Designing a nanobody against a DUF2845 domain-containing protein

The target was a DUF2845 domain-containing protein from Betaproteobacteria.

Target sequence: MKTLCLIALFCSSTMAFADSMRCEQSLVSTGDPLFMAQEKCGPPSDKREYSVPATYTNRHGKTVVDPNKRAAEHQVWTYNFGPNRLMVRINAINNKIEQIETLGYGK

Starting nanobody, numbered sequentially along the chain: QVQLQESGGGLVQAGGSLRLSCAASGSTDGIKYMGWYRQAPGKQREFVAISLTTFTEVAGSVKGRFTISRDNAKNTVYLQMNSLEPEDTAVYYCNVFRRSRDYWGQGTQVTVSA

Structure prediction before any mutation:
């Protein structure tokens, strides 16, 4: 994950990764529990959820599901704050915010 | 607005315990939650624990070792830190969320020696 907000020359197009999302006079940051995004910023405009099974490479070189590890529960939340503010997408794994992305302007 | 006073930090050997306290004063009506973050030198500040009225959450890295509690009559939140490890060395900050605004204490140093 890149902590630098990229210089425009190197990020010619676009999505910026951020450490935080601002909501009024508060911040939701990577590493926070996902619950805090709803407490500080209200419900997202869109939610998506999916599970990713844990896997390992067996001795025959095949990727197989690891029965000893739980699937990771992913959530992707998108905030549309209206046309005068960039949208924000939050990626969380097991209720921990892993990544915050700024997108284009909302509607 | 809200003023926060942290206490309880210090130096302790690995395996030891500390209890941090944070008292909120000033405009304390409308506090939604109180909690703790920490920041080690050269690292980003990270979530440690949060207490709402009937719900608590702790970071996975300290689950089972740290417990958060709250005395609503005193507007005070506590962090009981057991089985401390050198990796817990950081400045611990009290955090209060009130009326859509975060408030932060000045921080208290916790140092865990091997």
């Amino acid at each position: 994950m890149k902590t630098l907000c990229l210089i425009a020359l190197f990020c010619s197009s676009t999505m910026a990764f951020a450490d935080s999302m601002r909501c009024e006079q508060s911040l939701v940051s990577t590493g926070d529990p996902l619950f805090m995004a709803q407490e500080k910023c209200g419900p997202p405009s869109d939610k998506r959820e999916y599970s990713v099974p844990a896997t390992y490479t067996n001795r025959h070189g095949k990727t197989v599901v690891d029965p000893n590890k739980r699937a990771a529960e992913h959530q992707v939340w998108t905030y549309n704050f209206g046309p005068n503010r960039l949208m924000v997408r939050i990626n969380a794994i097991n209720n921990k915010i892993e990544q915050i992305e700024t997108l284009g302007y909302g509607k | 607005q809200v003023q926060l006073q942290e206490s309880g930090g210090g130096l302790v050997q690995a395996g030891g315990s500390l209890r941090l306290s944070c008292a909120a004063s000033g405009s304390t009506d409308g506090i939604k939650y109180m909690g703790w973050y920490r920041q080690a030198p050269g690292k980003q500040r990270e979530f440690v624990a949060i207490s709402l009225t009937t719900f608590t959450e702790v970071a996975g890295s300290v689950k089972g070792r740290f417990t958060i509690s709250r005395d609503n009559a005193k507007n005070t939140v506590y962090l009981q830190m057991n089985s401390l490890e050198p990796e817990d060395t950081a400045v611990y900050y009290c955090n209060v969320f009130r009326r859509s605004r975060d408030y932060w204490g000045q921080g208290t140093q916790v140092t865990v020696s091997a």

All structures and binding effects described here were inferred by computation rather than observed.

The first design changed the nanobody's glutamate 57 to valine. This CDR2 residue had only grazed target Pro33. For the valine variant, predicted binding was about the same. Val57 packed against the proline, a reasonable partner for a nonpolar side chain, but the contact brought no clear benefit, and the starting sequence remained the baseline.

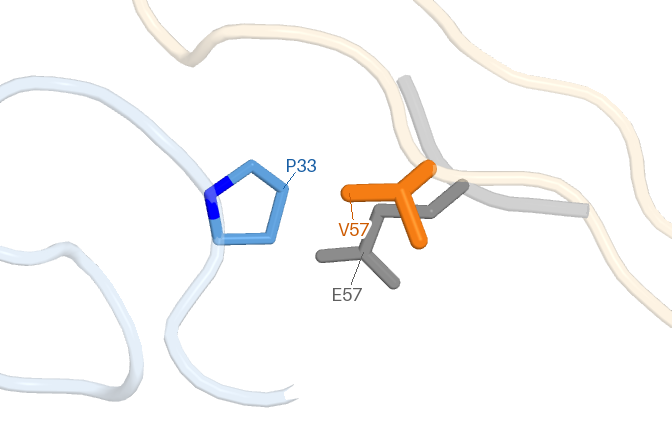
Glutamate 57 to valine beside target Pro33, with the old side chain in gray, the new one in orange and target residues in blue. These views use one predicted model apiece and draw its polar contacts as dashes; the text goes by what most predictions agree on, which may be fewer bonds.

The next design changed tyrosine 33 to tryptophan in CDR1 and aspartate 102 to valine in CDR3. Tyr33 had rested on target Met36 and hydrogen-bonded to Lys40. Asp102 had touched target Ser26, hydrogen-bonded to the Leu27 backbone and formed a salt bridge with Lys40. The pair was predicted to weaken binding greatly and was discarded. No reliable pose emerged. Valine cannot replace the carboxylate's polar bonds, although the bulkier tryptophan may also have contributed.

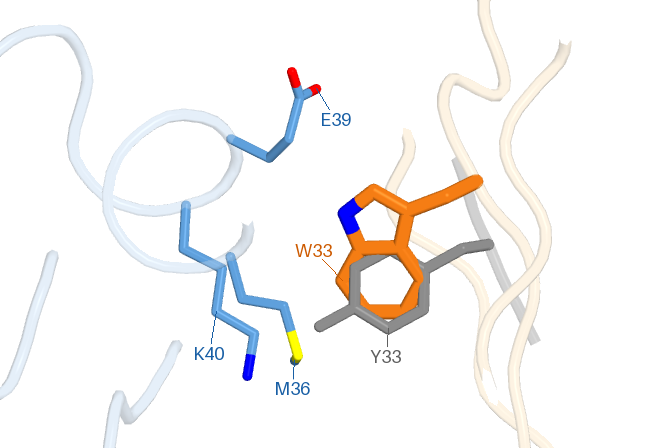
Tyrosine 33 to tryptophan, with target Met36, Glu39 and Lys40.

Isoleucine 50 to phenylalanine, serine 100 to aspartate and arginine 101 to isoleucine came together. On the target, Ile50 had packed against Met36, Ser100 had brushed residues 23 to 26, and Arg101 had touched and hydrogen-bonded to Gln25. These changes weakened modelled binding and were dropped. The pose was uncertain, so crowding by the ring, repulsion between Asp100 and target Glu24, and loss of the hydrogen bond all remained possible causes.

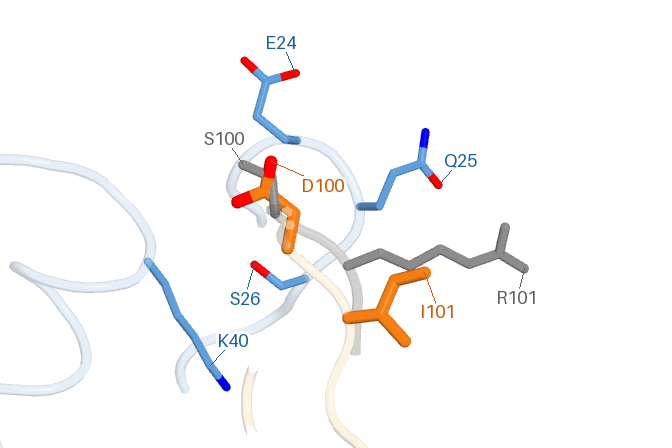
Serine 100 to aspartate and arginine 101 to isoleucine, with target Glu24, Gln25, Ser26 and Lys40.

Aspartate 102, the partner of target Ser26, Leu27 and Lys40, was then changed to leucine alone. With leucine in place, predicted binding fell sharply, and the aspartate was kept. The variant had no dependable pose. Leucine resembles aspartate in branching but has neither charge nor side-chain hydrogen-bond acceptors, suggesting that this site needed the carboxylate's chemistry.

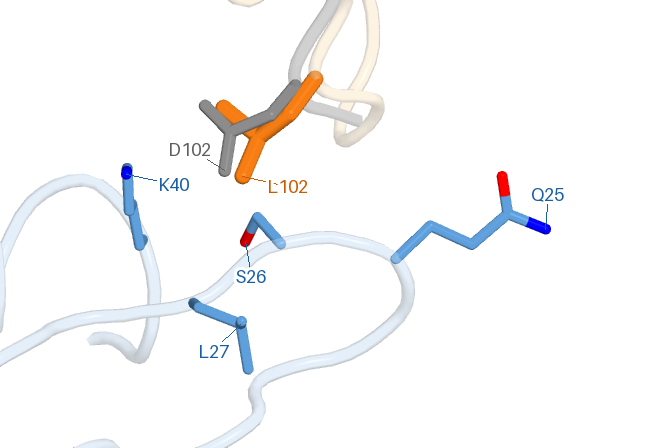
Aspartate 102 to leucine, laid onto the earlier design's pose, with target Gln25, Ser26, Leu27 and Lys40.

In CDR2, leucine 52 was changed to histidine and phenylalanine 55 to arginine. Leu52 had packed on target Phe35, while Phe55 had no lasting contact. The binder bearing both was expected to stick better and became the baseline. His52 and Arg55 both lay against target Phe35, and Glu57 now packed on target Pro33. Histidine and arginine have flat, polar groups that can suit an exposed aromatic ring, but this design could not divide the credit.

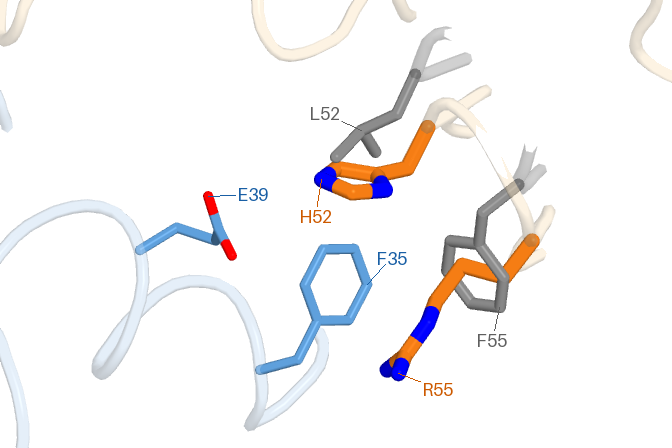
Leucine 52 to histidine and phenylalanine 55 to arginine, with target Phe35 and Glu39.

Phenylalanine 97 to leucine was paired with arginine 98 to threonine in CDR3. Phe97 had packed on target Ser26 and Lys40, whereas Arg98 had no consistent partner. For this variant, the modelled interface bound far worse, and neither change was kept. It could not be placed with confidence. Losing the broad ring against the lysine was a plausible cause, though Arg98 might have supported the loop's shape.

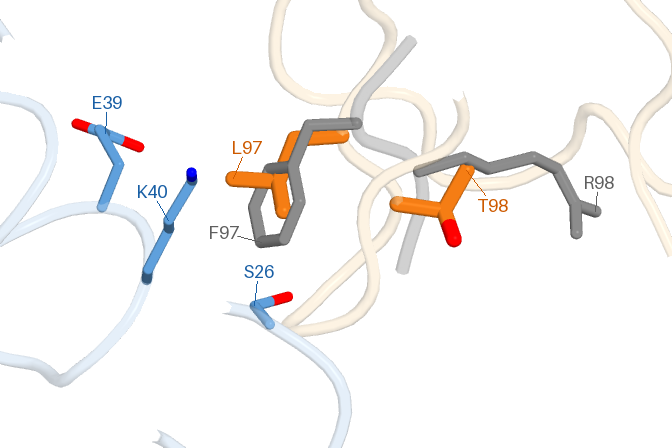
Phenylalanine 97 to leucine and arginine 98 to threonine, with target Ser26, Glu39 and Lys40.

Another design changed lysine 32 to glutamine in CDR1, glutamate 57 to aspartate and arginine 101 to lysine. On the target, Lys32 had skimmed Glu39, Glu57 had packed on Pro33 and Phe35, and Arg101 on Gln25. The combination was predicted to leave binding essentially unchanged and was not adopted. Gln32 hydrogen-bonded to target Glu39 and Asp57 kept the same partners, but Lys101 scarcely reached Gln25. Tyr33 and Asp102 also lost some contacts, so gains and losses may have cancelled.

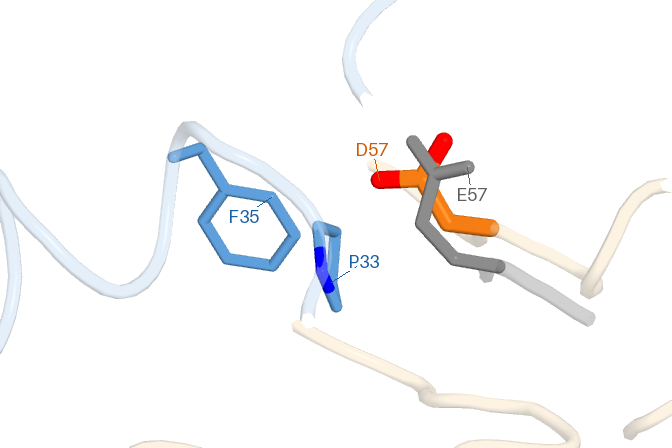
Glutamate 57 to aspartate, with target Pro33 and Phe35.

Arginine 55 to isoleucine was combined with aspartate 102 to glycine. Arg55 had lain on target Phe35, and Asp102 had engaged target Ser26, Leu27 and Lys40 while pairing backbones with Gln25. The changes greatly weakened computed binding and were rejected. No trustworthy pose was found. Given the earlier leucine result, removing the carboxylate was probably enough, leaving the effect of Ile55 unknown.

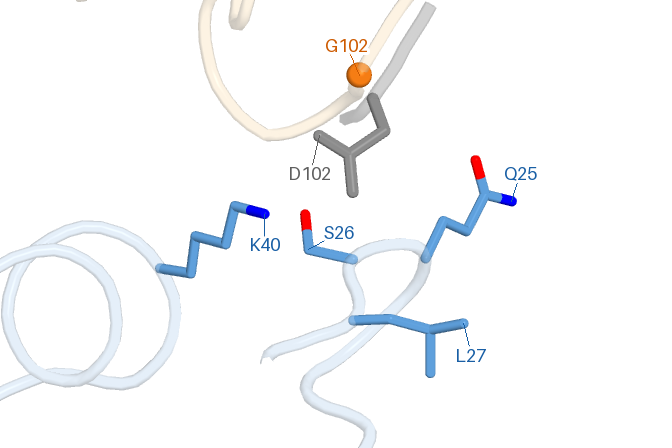
Aspartate 102 to glycine, with target Gln25, Ser26, Leu27 and Lys40.

Histidine 52 to leucine, arginine 99 to leucine and serine 100 to glycine followed. His52 had contacted target Phe35 and Ser100 target Glu24, while Arg99 had no steady partner. With these in place, predicted binding fell, and the baseline stood. Leu52 met target Glu39 instead, Gly100 made only glancing contact, and Leu99 found no partner. Arg55 left target Phe35, Tyr33 stopped packing on target Lys40, and framework Gln44 lost a hydrogen bond to target Asp19. The loosening was too widespread to assign to one change.

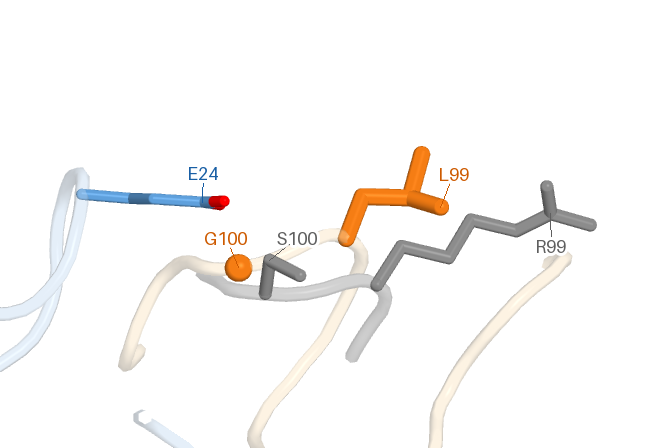
Serine 100 to glycine and arginine 99 to leucine, with target Glu24.

Serine 100, lying against target Glu24, was next changed to tyrosine. The binder bearing it was expected to stick about as well as the baseline, so serine stayed. Tyr100 also packed on Glu24 and formed a backbone hydrogen bond with target Gln25. The position evidently had room for a ring but gained little from one.

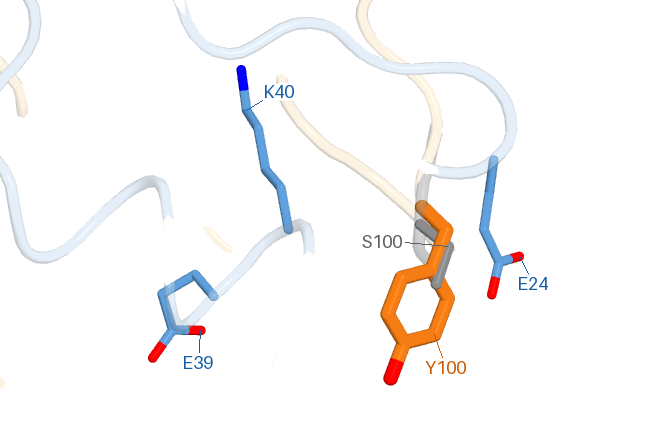
Serine 100 to tyrosine, with target Glu24, Glu39 and Lys40.

Aspartate 29 to tyrosine in CDR1 accompanied histidine 52 to leucine and arginine 55 to phenylalanine. Asp29 had no regular contact, and the other two had packed on target Phe35. For this variant, the interface was computed to bind worse, and it was set aside. Tyr29 remained unengaged, while Leu52 and Phe55 both touched Phe35. The contacts alone did not explain the loss, but it agreed with the earlier preference for the more polar CDR2 pair.

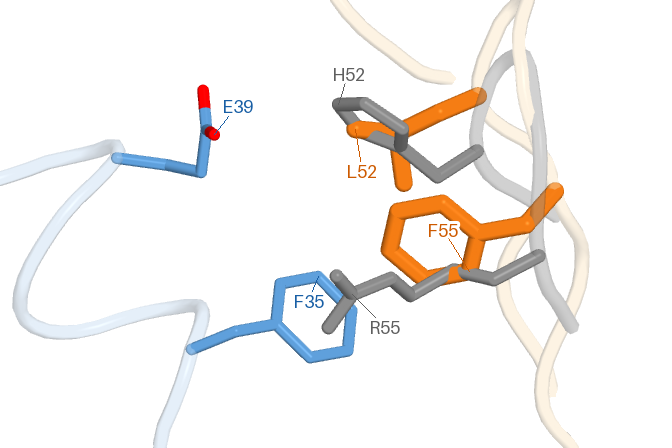
Histidine 52 to leucine and arginine 55 to phenylalanine, with target Phe35 and Glu39.

Lysine 32 was then changed to arginine and arginine 55 to tyrosine. The lysine had been at the fringe of target Glu39, and the arginine against target Phe35. The pair was predicted to weaken binding and was not retained. Arg32 made a salt bridge with Glu39, Tyr55 packed on Phe35, and framework Tyr37 gained contact with target Met36. However, His52, Tyr33 and Glu57 lost their packing on target Phe35, Lys40 and Pro33, respectively, which may have outweighed those gains.

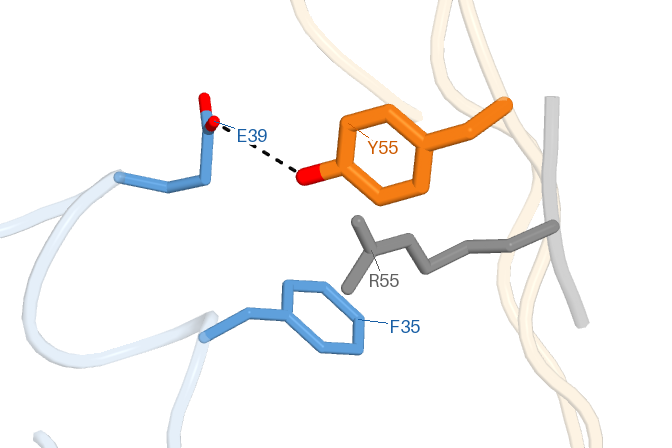
Arginine 55 to tyrosine, with target Phe35 and Glu39.

Arginine 101, which packed on target Gln25, was changed to tyrosine. This strengthened predicted binding and gave a new baseline. Tyr101 packed on the same glutamine, perhaps offering its amide a flat, more rigid surface. The contacts did not account for the gain, since Tyr37, Gln44 and Asp102 lost interactions with target Asp32, Asp19 and Ser26, respectively.

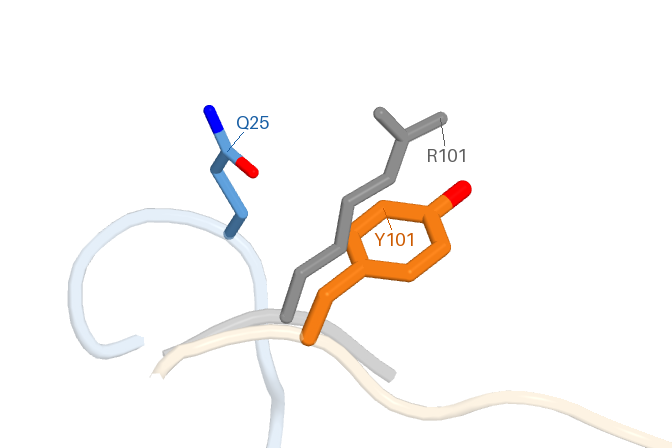
Arginine 101 to tyrosine, with target Gln25.

Serine 100, now hydrogen-bonded to target Glu24, was changed to arginine. With arginine in place, modelled binding stayed roughly level, and the baseline was unchanged. Arg100 packed on Glu24 and formed a salt bridge with it. Charge pairs on a surface must compete with water, which may be why this one offered no advantage over serine.

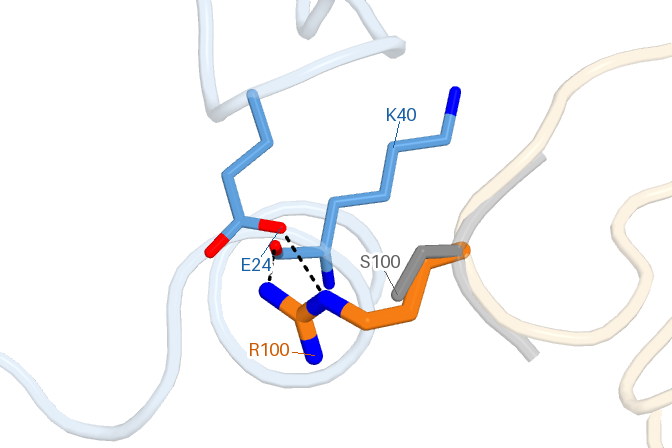
Serine 100 to arginine, with target Glu24 and Lys40.

The following design changed isoleucine 50 to leucine and phenylalanine 97 to tyrosine. Ile50 had touched target Phe35 and Met36, and Phe97 target Glu39 and Lys40. The binder bearing both was predicted to stick better and became the baseline. Leu50 kept only Phe35, while Tyr97 kept both partners. Ser100 gained packing on target Glu24, and Glu57 left target Phe35. A hydroxyl-bearing ring may suit charged neighbors, although neither change was tested alone.

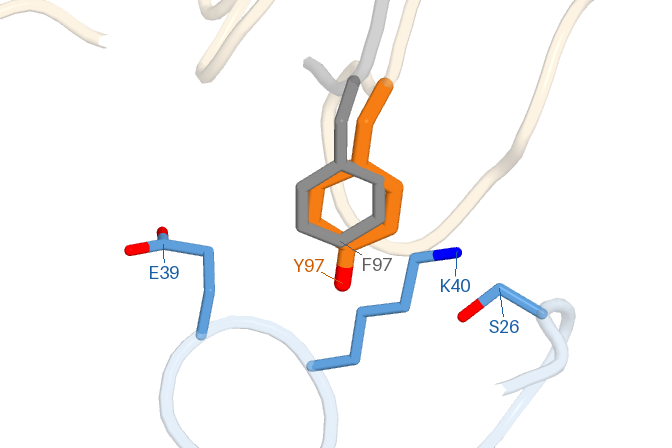
Phenylalanine 97 to tyrosine, with target Ser26, Glu39 and Lys40.

Histidine 52 to leucine was then made by itself. The histidine had packed on target Phe35 and was now also hydrogen-bonded to target Glu39. For the leucine variant, the modelled interface bound worse, so histidine stayed. Leu52 touched both residues but could not make the hydrogen bond. Histidine's ability to serve an aromatic and an acidic neighbor at once probably contributed to the earlier outcomes at this position too.

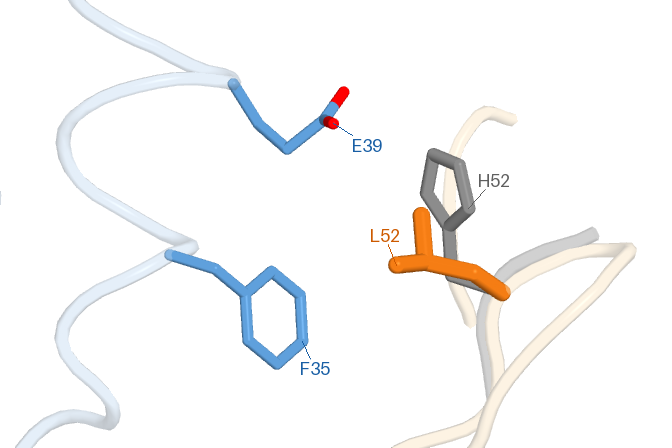
Histidine 52 to leucine, with target Phe35 and Glu39.

Lysine 32 to histidine was paired with aspartate 102 to glutamine. In this baseline, Lys32 formed a salt bridge with target Glu39, and Asp102 with target Lys40. The changes were predicted to weaken binding severely and were dropped. The pose was again unreliable. An earlier design had tolerated a neutral residue at 32, so the lost charge at 102 was the likelier cause, even with a polar replacement.

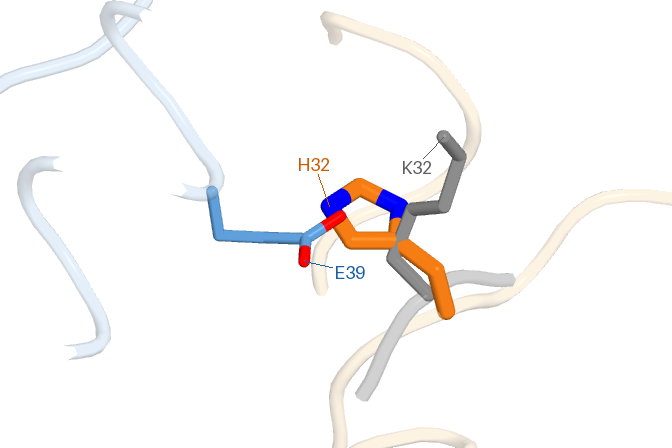
Lysine 32 to histidine, laid onto the earlier design's pose, with target Glu39.

Tyrosine 33 to leucine was combined with two reversions, leucine 50 to isoleucine and tyrosine 101 to arginine. On the target, Tyr33 had packed on Met36 and Glu39 and hydrogen-bonded to Lys40, Leu50 had touched Phe35, and Tyr101 Gln25. Together the changes strengthened computed binding, and all were carried forward. Leu33 kept the packing without the hydrogen bond, Ile50 regained Met36, and Arg101 stayed on Gln25. Tyr37 and Glu57 recovered packing on target Asp32 and Phe35, while Ser100 traded its hydrogen bond to Glu24 for a backbone bond with Gln25. Aliphatic side chains may have fitted better around the methionine, but no change was isolated.

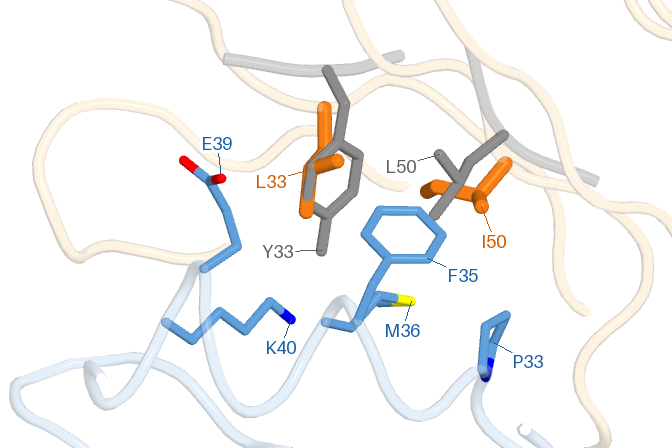
Tyrosine 33 to leucine and leucine 50 to isoleucine, with target Pro33, Phe35, Met36, Glu39 and Lys40.

Serine 100 to arginine was tried on this baseline, where the serine packed on target Glu24 and paired backbones with target Gln25. With arginine in place, predicted binding held about level, and serine was retained. Arg100 made the same contacts, consistent with a backbone interaction that needs no particular side chain.

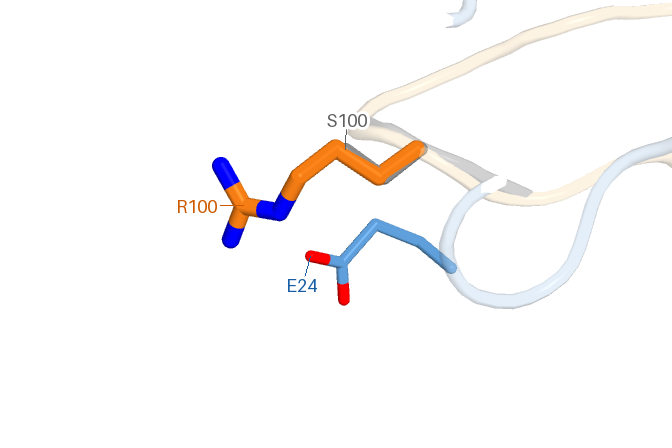
Serine 100 to arginine, with target Glu24.

The best design was therefore the baseline carrying Leu33, His52, Arg55 and Tyr97 in place of the starting residues. Its interface was modelled with confidence, and it was predicted to bind far better than the start.

Final nanobody: QVQLQESGGGLVQAGGSLRLSCAASGSTDGIKLMGWYRQAPGKQREFVAISHTTRTEVAGSVKGRFTISRDNAKNTVYLQMNSLEPEDTAVYYCNVYRRSRDYWGQGTQVTVSA

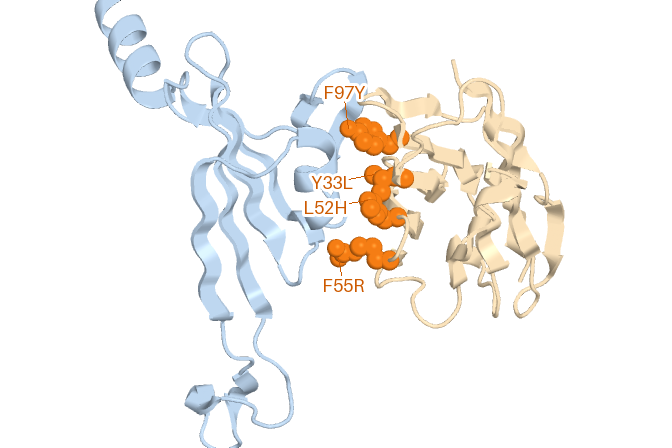
The whole final complex, with the target in pale blue, the nanobody in pale orange and side chains that differ from the start as orange spheres.

The predictions favored, above all, aspartate at binder position 102, facing target Lys40 and the Leu27 backbone. Every design that replaced it fared far worse. They also favored histidine over leucine at 52, between target Phe35 and Glu39. Support for arginine at 55 on Phe35, leucine at 33 and isoleucine at 50 around Met36, and an aromatic ring at 97 against Lys40 came only from combined changes. Lys32 paired with target Glu39, while framework Tyr37 and Phe47, never varied, covered target Asp32 and Pro33. Binder positions 57 and 100 accepted several side chains, and either arginine or tyrosine served at 101 against target Gln25. The predictions argued against removing the charge at 102, making the CDR2 pair at 52 and 55 hydrophobic, or assuming that an added salt bridge would improve binding.